# Minibinder variants against a poppy pentacotripeptide-repeat region

The target was the pentacotripeptide-repeat region of a PRORP domain-containing protein from Papaver somniferum.

Target sequence: MLRDSNVVPTVIAYNSLVNGLCSSGRLNEAKRVFDEMVSRGISADLITYNCIIDGHCQHGQWEEARRYFDAMLDRGVSPDTITFNILIDSHCKDGMTEDAWGLFKLMDKLNIKPDRITYDSMIDGLCLTGRLPEAVKLFDSMMDRGLKPDVISCNILMNGYCKGCKLDLCSYSIR

Starting 68-residue minibinder: PSEEEEKRKRRPVIVEYEIKDFDSGQELLNRQRVTLFDALAIERFLNEKVRKYLPNSEIILQIEPDNN

Computed backbone of the complex, before any changes:
């Protein structure tokens, strides 16, 4: 793809290619393009790392996503709220709530501010693993962080009460 | 709590709630078969948390016997 060129592609061109390959599920090719940009002396930035981490998360490849997360830290690229939201949401949806909780605490340790998406993902993960009292406590703490719960936040908790029921009529419709 | 009261709390009911938040324009309608214990927990949550955090909203809650 980017071979035999006298023009060094920009980090923007590499981001677009990595993102497109990850979105298509072509993760081995995304890895090759990432390695090529590094070998050409083009520093991967936060956008590039977020794209490839998200791609691996979307395809259930958590060990690979973790490797890229560790690599961004080792290379001095600071994660942001988006980086953590990708990882936390992925772990919560897969029932790995303790790992997600560890990432949430790491955010705070690194002074990276959680947003409403961060809280909603964690609250939903706590509900899915039967930890409703902790989910309610986290919900109540949103205001202490300057975040106002909305109807989506409220519905996540009310659905948490519903998930304790074996009846088939739970609805997740939001309009 | 008596044994009769605990059995009453486990009986199935239909809970239906609607939230219209006038500040955001968001709406939610949900209708579910749950235990009476869970329906009362939902009622407490609506009254204690949703009204606090969504003060400009309309909240409608119905708890009905499960006749099916």
């Amino acid at each position: 793809m980017l071979r035999d060129s006298n023009v060094v592609p920009t980090v923007i061109a590499y981001n677009s290619l990595v993102n497109g390959l990850c979105s298509s599920g072509r993760l081995n090719e995304a890895k090759r393009v990432f390695d090529e940009m590094v070998s050409r002396g083009i520093s991967a930035d936060l956008i590039t790392y977020n794209c490839i981490i998200d791609g691996h998360c979307q395809h259930g490849q958590w060990e690979e996503a973790r490797r890229y997360f560790d690599a961004m830290l080792d290379r001095g690229v600071s994660p942001d709220t988006i980086t953590f939201n990708i990882l936390i949401d992925s772990h919560c949806k897969d029932g790995m709530t303790e790992d997600a909780w560890g990432l949430f605490k790491l955010m705070d340790k690194l002074n990276i501010k959680p947003d409403r998406i961060t809280y909603d993902s964690m609250i939903d993960g706590l509900c899915l693993t039967g930890r409703l009292p902790e989910a309610v406590k986290l919900f109540d703490s949103m205001m202490d962080r300057g975040l106002k719960p909305d109807v989506i936040s409220c519905n996540i908790l009310m659905n948490g009460y519903c998930k304790g029921c074996k009846l088939d009529l739970c609805s997740y419709s939001i309009r | 709590p008596s044994e009769e009261e605990e059995k009453r709390k486990r009986r199935p009911v239909i809970v239906e709630y609607e939230i219209k938040d006038f500040d955001s324009g968001q709406e939610l309608l949900n209708r579910q078969r749950v235990t009476l214990f869970d329906a009362l927990a939902i009622e407490r949550f609506l009254n204690e948390k949703v009204r606090k955090y969504l003060p400009n909203s309309e909240i409608i809650l119905q708890i009905e016997p499960d006749n099916n």

The site lay mainly on target helices between V136 and G164, together with loop residues K148 to D150 and C165 to D168. All structures and outcomes were computed, and none was tested experimentally. Each design was made from, and compared with, the best design up to that point, called the parent. All mutations were in the binder.

## The binder's strands and second helix

The first design, Y17D/L28F, altered strands 1 and 2 of a starting binder that could not be placed reliably on the target. The pair presumably made the binder inferior to its parent in binding. Its placement was also uncertain, so contacts could not explain the result.

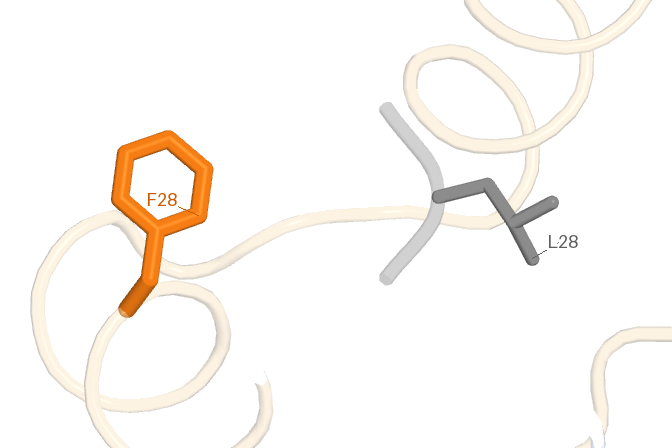
L28F with the old binder laid onto the new pose, the old side chain gray and the new orange; target residues, blue in close-ups, are too distant to be drawn. Dashes in these pictures mark polar contacts in a single prediction; the discussion ignores those that don't recur across predictions.

L28Y/L54F put aromatic rings on strand 2 and a loop, where neither leucine had assignable contacts. In this variant, the predicted interaction with the target was weakened. No dependable pose emerged, and the two effects could not be separated.

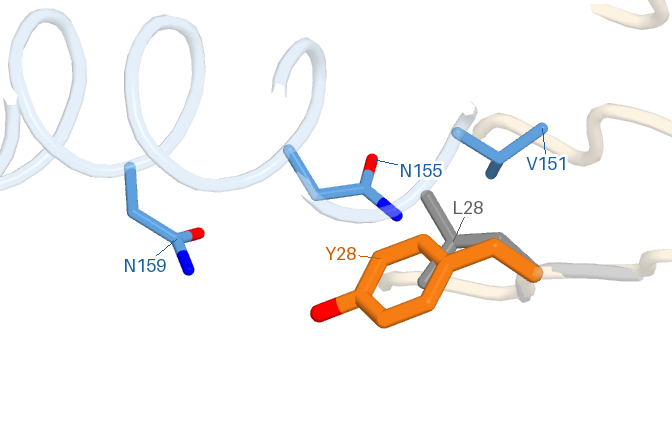
L28Y with target V151, N155 and N159, the old binder laid onto the new pose.

D38Q replaced a helix 2 aspartate, likewise of unknown contacts, with a longer, neutral amide. Following this mutation, predicted binding was greatly enhanced. The binder now adopted a well-defined pose, with Q38 hydrogen bonding to the backbone of target Y161 and C162. Glutamine can donate hydrogen bonds to carbonyls exposed near the end of a helix, whereas aspartate would probably be repelled. This design became the parent.

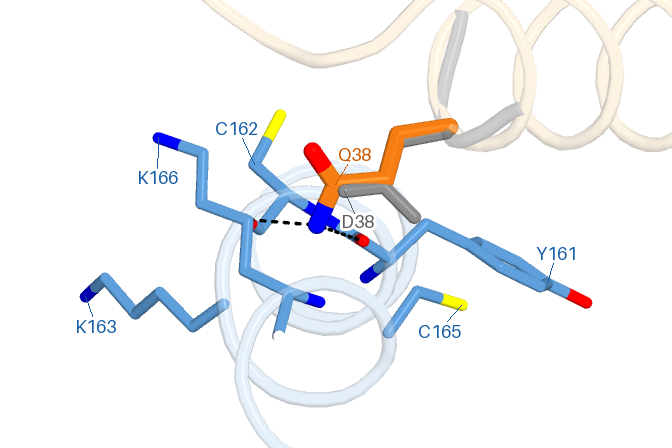
D38Q with target Y161, C162, K163, C165 and K166, the old binder laid onto the new pose.

## The strands facing target N155 and N159

N30F changed a strand 2 asparagine that hydrogen bonded to target N159. In terms of binding, it presumably left the design inferior to the parent. F30 rested against target N159 and C162, and binder D21 gained contact with target V151, but binder Q32 also lost its hydrogen bond to N159. The added packing apparently did not compensate for the lost polar pairing.

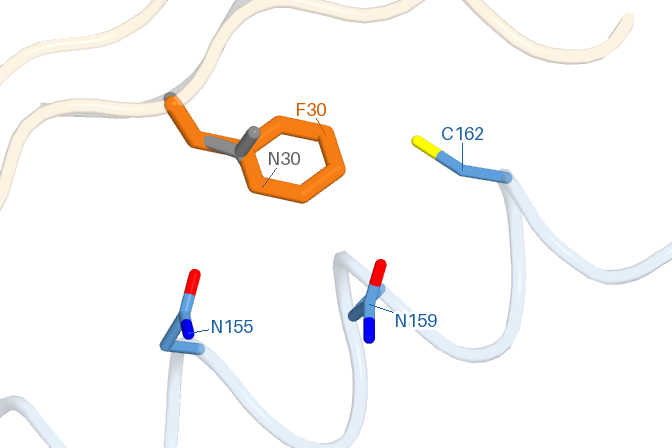
N30F with target N155, N159 and C162.

Y17E replaced a strand 1 tyrosine that hydrogen bonded to target N155 and lay against M158. The modelled interaction was severely weakened, and the binder no longer had a reliable pose. Glutamate probably could not reproduce the combination of a ring covering methionine and a hydroxyl reaching asparagine.

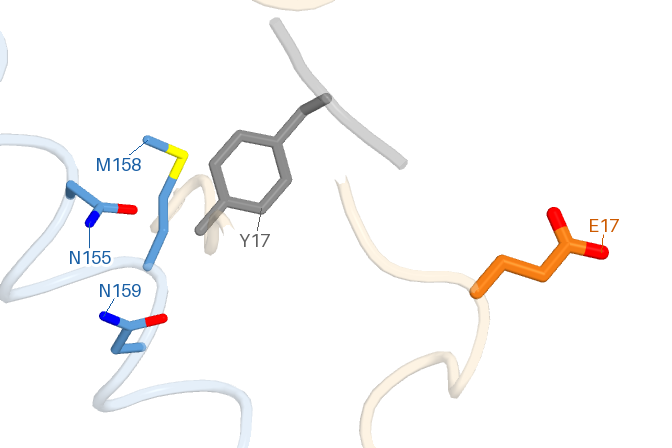
Y17E laid onto the parent's pose, with target N155, M158 and N159.

L28Q made a polar residue of the leucine touching target V151 and N155. Following this change, predicted binding was essentially unaltered, and the parent was kept. Q28 retained the N155 contact but not that with V151, and binder F37 lost contact with target L169. Leucine's hydrophobic contribution therefore seemed dispensable.

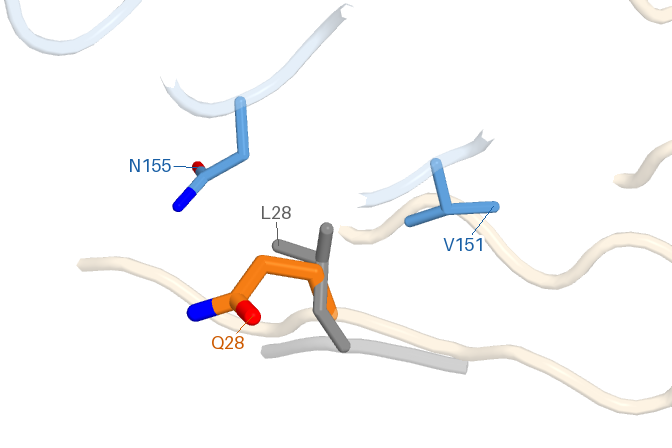
L28Q with target V151 and N155.

Y17H put a smaller aromatic ring in place of the tyrosine engaging target N155 and M158. This presumably made the binder far inferior to its parent. The variant could not be positioned with confidence, suggesting that aromatic character alone was insufficient without tyrosine's reach.

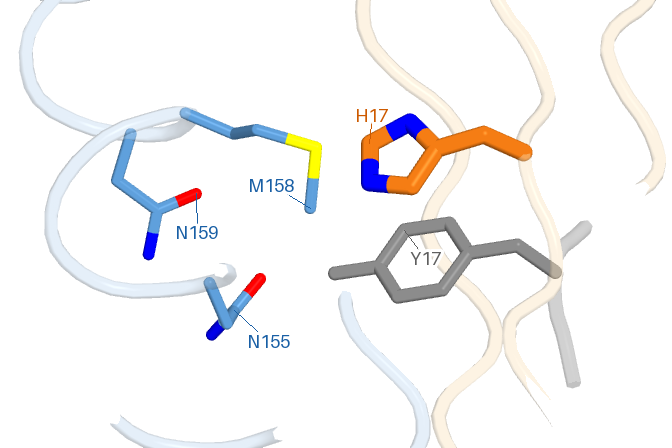
Y17H with target N155, M158 and N159.

## The patch at target F139, M143 and P149

Y53H altered a helix 2 tyrosine that sat against target F139, M143 and P149. In this variant, the computed interaction was preserved, and the parent was retained. H53 touched the same residues, although binder F37 and F45 lost contact with target L169 and C154, respectively. This patch apparently did not require tyrosine.

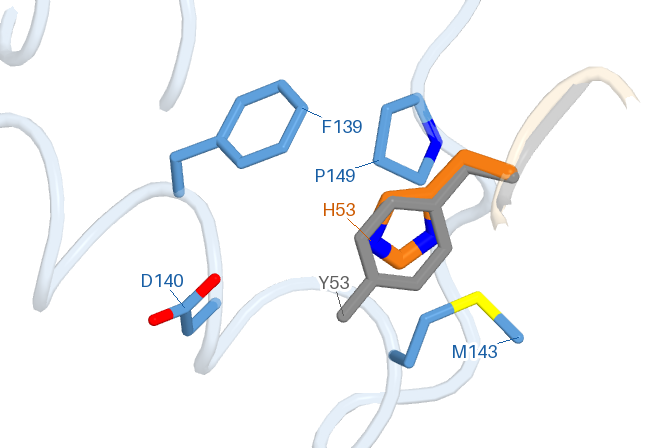
Y53H with target F139, D140, M143 and P149.

Y53I offered the same patch a branched aliphatic side chain instead of tyrosine. Following the mutation, predicted binding was enhanced. I53 kept tyrosine's partners, while binder F37 parted from target L169 and binder L54 from target D150. The contacts alone did not explain the gain, but a wholly nonpolar residue may have suited this hydrophobic surface better than tyrosine or histidine. D38Q/Y53I became the parent.

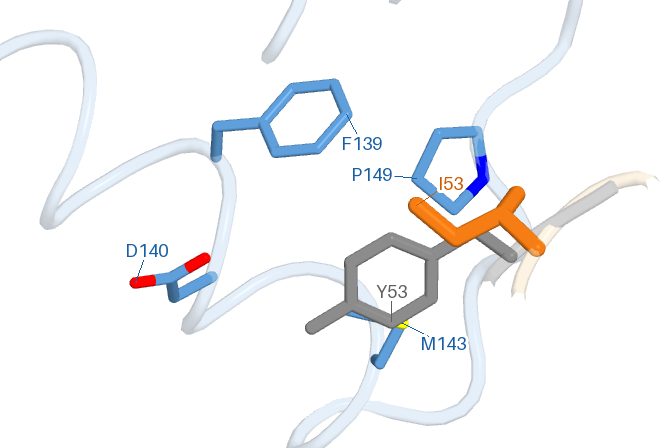
Y53I with target F139, D140, M143 and P149.

## The binder's strands and first helix

Y17E was tried again in this parent, where Y17 still engaged target N155 and M158. In predicted binding, the design was far inferior to the parent. Its pose again became uncertain, suggesting that I53 could not make up for losing this tyrosine.

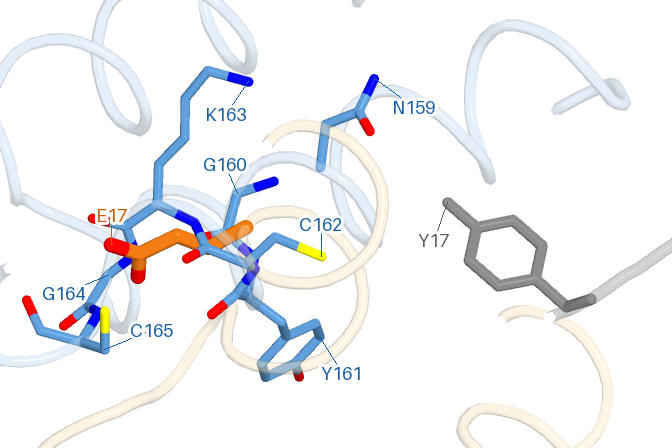
Y17E laid onto the parent's pose, with target residues N159 through C165.

R10E reversed the charge of a helix 1 residue that had no consistent target partner. The modelled interaction was preserved, and the mutation was not carried forward. E10 also made no lasting contact, which probably explained the tolerance.

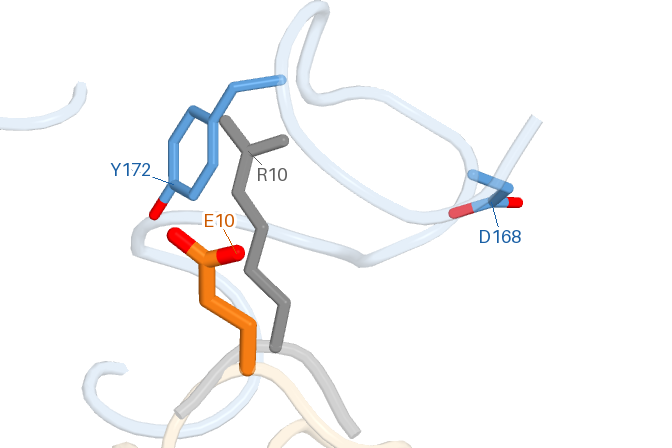
R10E with target D168 and Y172.

R33D reversed a charge on strand 2, also at a position without persistent target contact. Afterward, expected binding was about the same, and the parent stayed. D33 found no regular partner, although binder Y17 gained a hydrogen bond to target N159, and binder I19 and Q38 met target M158 and Y161, respectively. These additions brought no evident benefit.

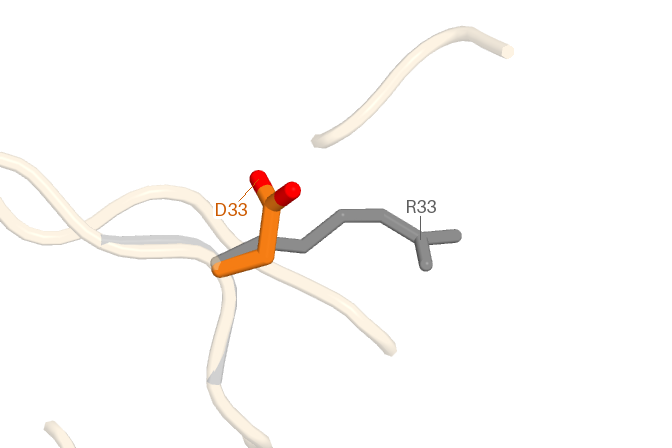
R33D with the old binder laid onto the new pose and no target residue near enough to be drawn.

D21F placed a bulky ring on strand 1, where aspartate only grazed target V151. It presumably made the design a far poorer binder than its parent. No trustworthy pose remained. Such a marginal contact did not account for the loss, although the ring may have crowded the interface or disturbed the neighboring turn.

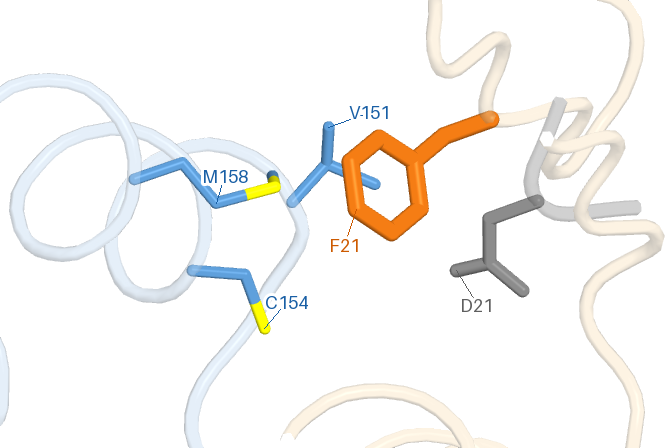
D21F laid onto the parent's pose, with target V151, C154 and M158.

## The surface around target C154, M158 and Y161

Y17I/V50F changed both the tyrosine contacting target N155 and M158 and a helix 2 valine touching target C154. In this variant, the predicted interaction was greatly weakened. I17 still met M158 but made no hydrogen bond, while F50 reached target V151 as well as C154. Binder N30 gained a hydrogen bond to N155, and binder A41 lost contact with target Y161. Loss of tyrosine was a plausible cause, given the other mutations at position 17, but the bulk of F50 could also have contributed.

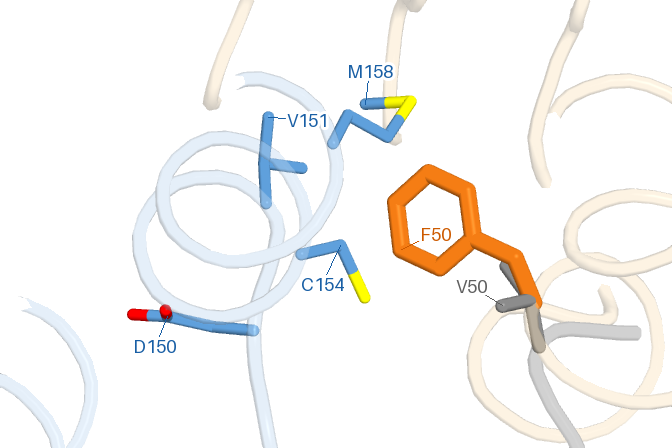
V50F with target D150, V151, C154 and M158.

K9L/I42V replaced a helix 1 lysine lacking stable target contacts and shortened a helix 2 isoleucine that touched target M158 and Y161. Following these mutations, predicted binding was enhanced, and both were kept. L9 and binder R10 now lay against target L167, while V42 retained only M158. Binder D21 and F37 also gained packing against target V151 and K166, respectively. Hydrophobic cover for L167 may have helped, but neither mutation was tested alone.

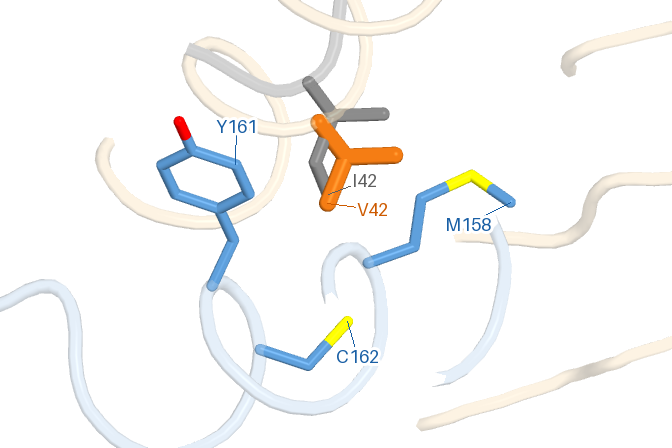
I42V with target M158, Y161 and C162.

## The interface as a whole

The best design carried K9L/D38Q/I42V/Y53I. It had a confidently modelled interface and was predicted to bind far better than the starting design.

Final sequence: PSEEEEKRLRRPVIVEYEIKDFDSGQELLNRQRVTLFQALAVERFLNEKVRKILPNSEIILQIEPDNN

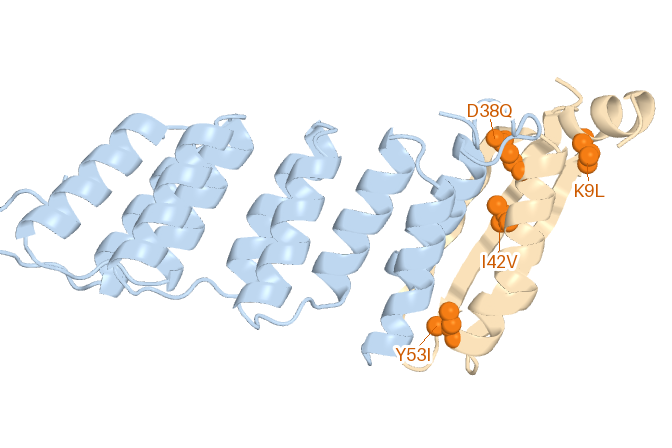
The final complex, with the target pale blue, the binder pale orange and side chains that differ from the start as orange spheres.

The predictions favored a binder that combined specific hydrogen bonds with hydrophobic packing. They favored glutamine over aspartate at position 38, where it bonded to the backbone of target C162 and C165 in the final model, and tyrosine at position 17, spanning target N155 and M158. The amides of binder N30 and Q32 paired with target N159. Isoleucine was preferred at position 53, against target F139, M143 and P149, and L9 and V42 were favored as a pair, facing target L167 and M158.

Other contacts came from positions that were never varied. Binder F45 covered target F139, C154, L157, M158 and Y161, binder Q26 hydrogen bonded to target D150, and binder K49 formed a salt bridge with target D140.

The predictions tolerated L28Q, Y53H and charge reversal at positions 10 and 33 in the parents tested. They argued against every replacement tried for Y17 and against phenylalanine at positions 21 and 30.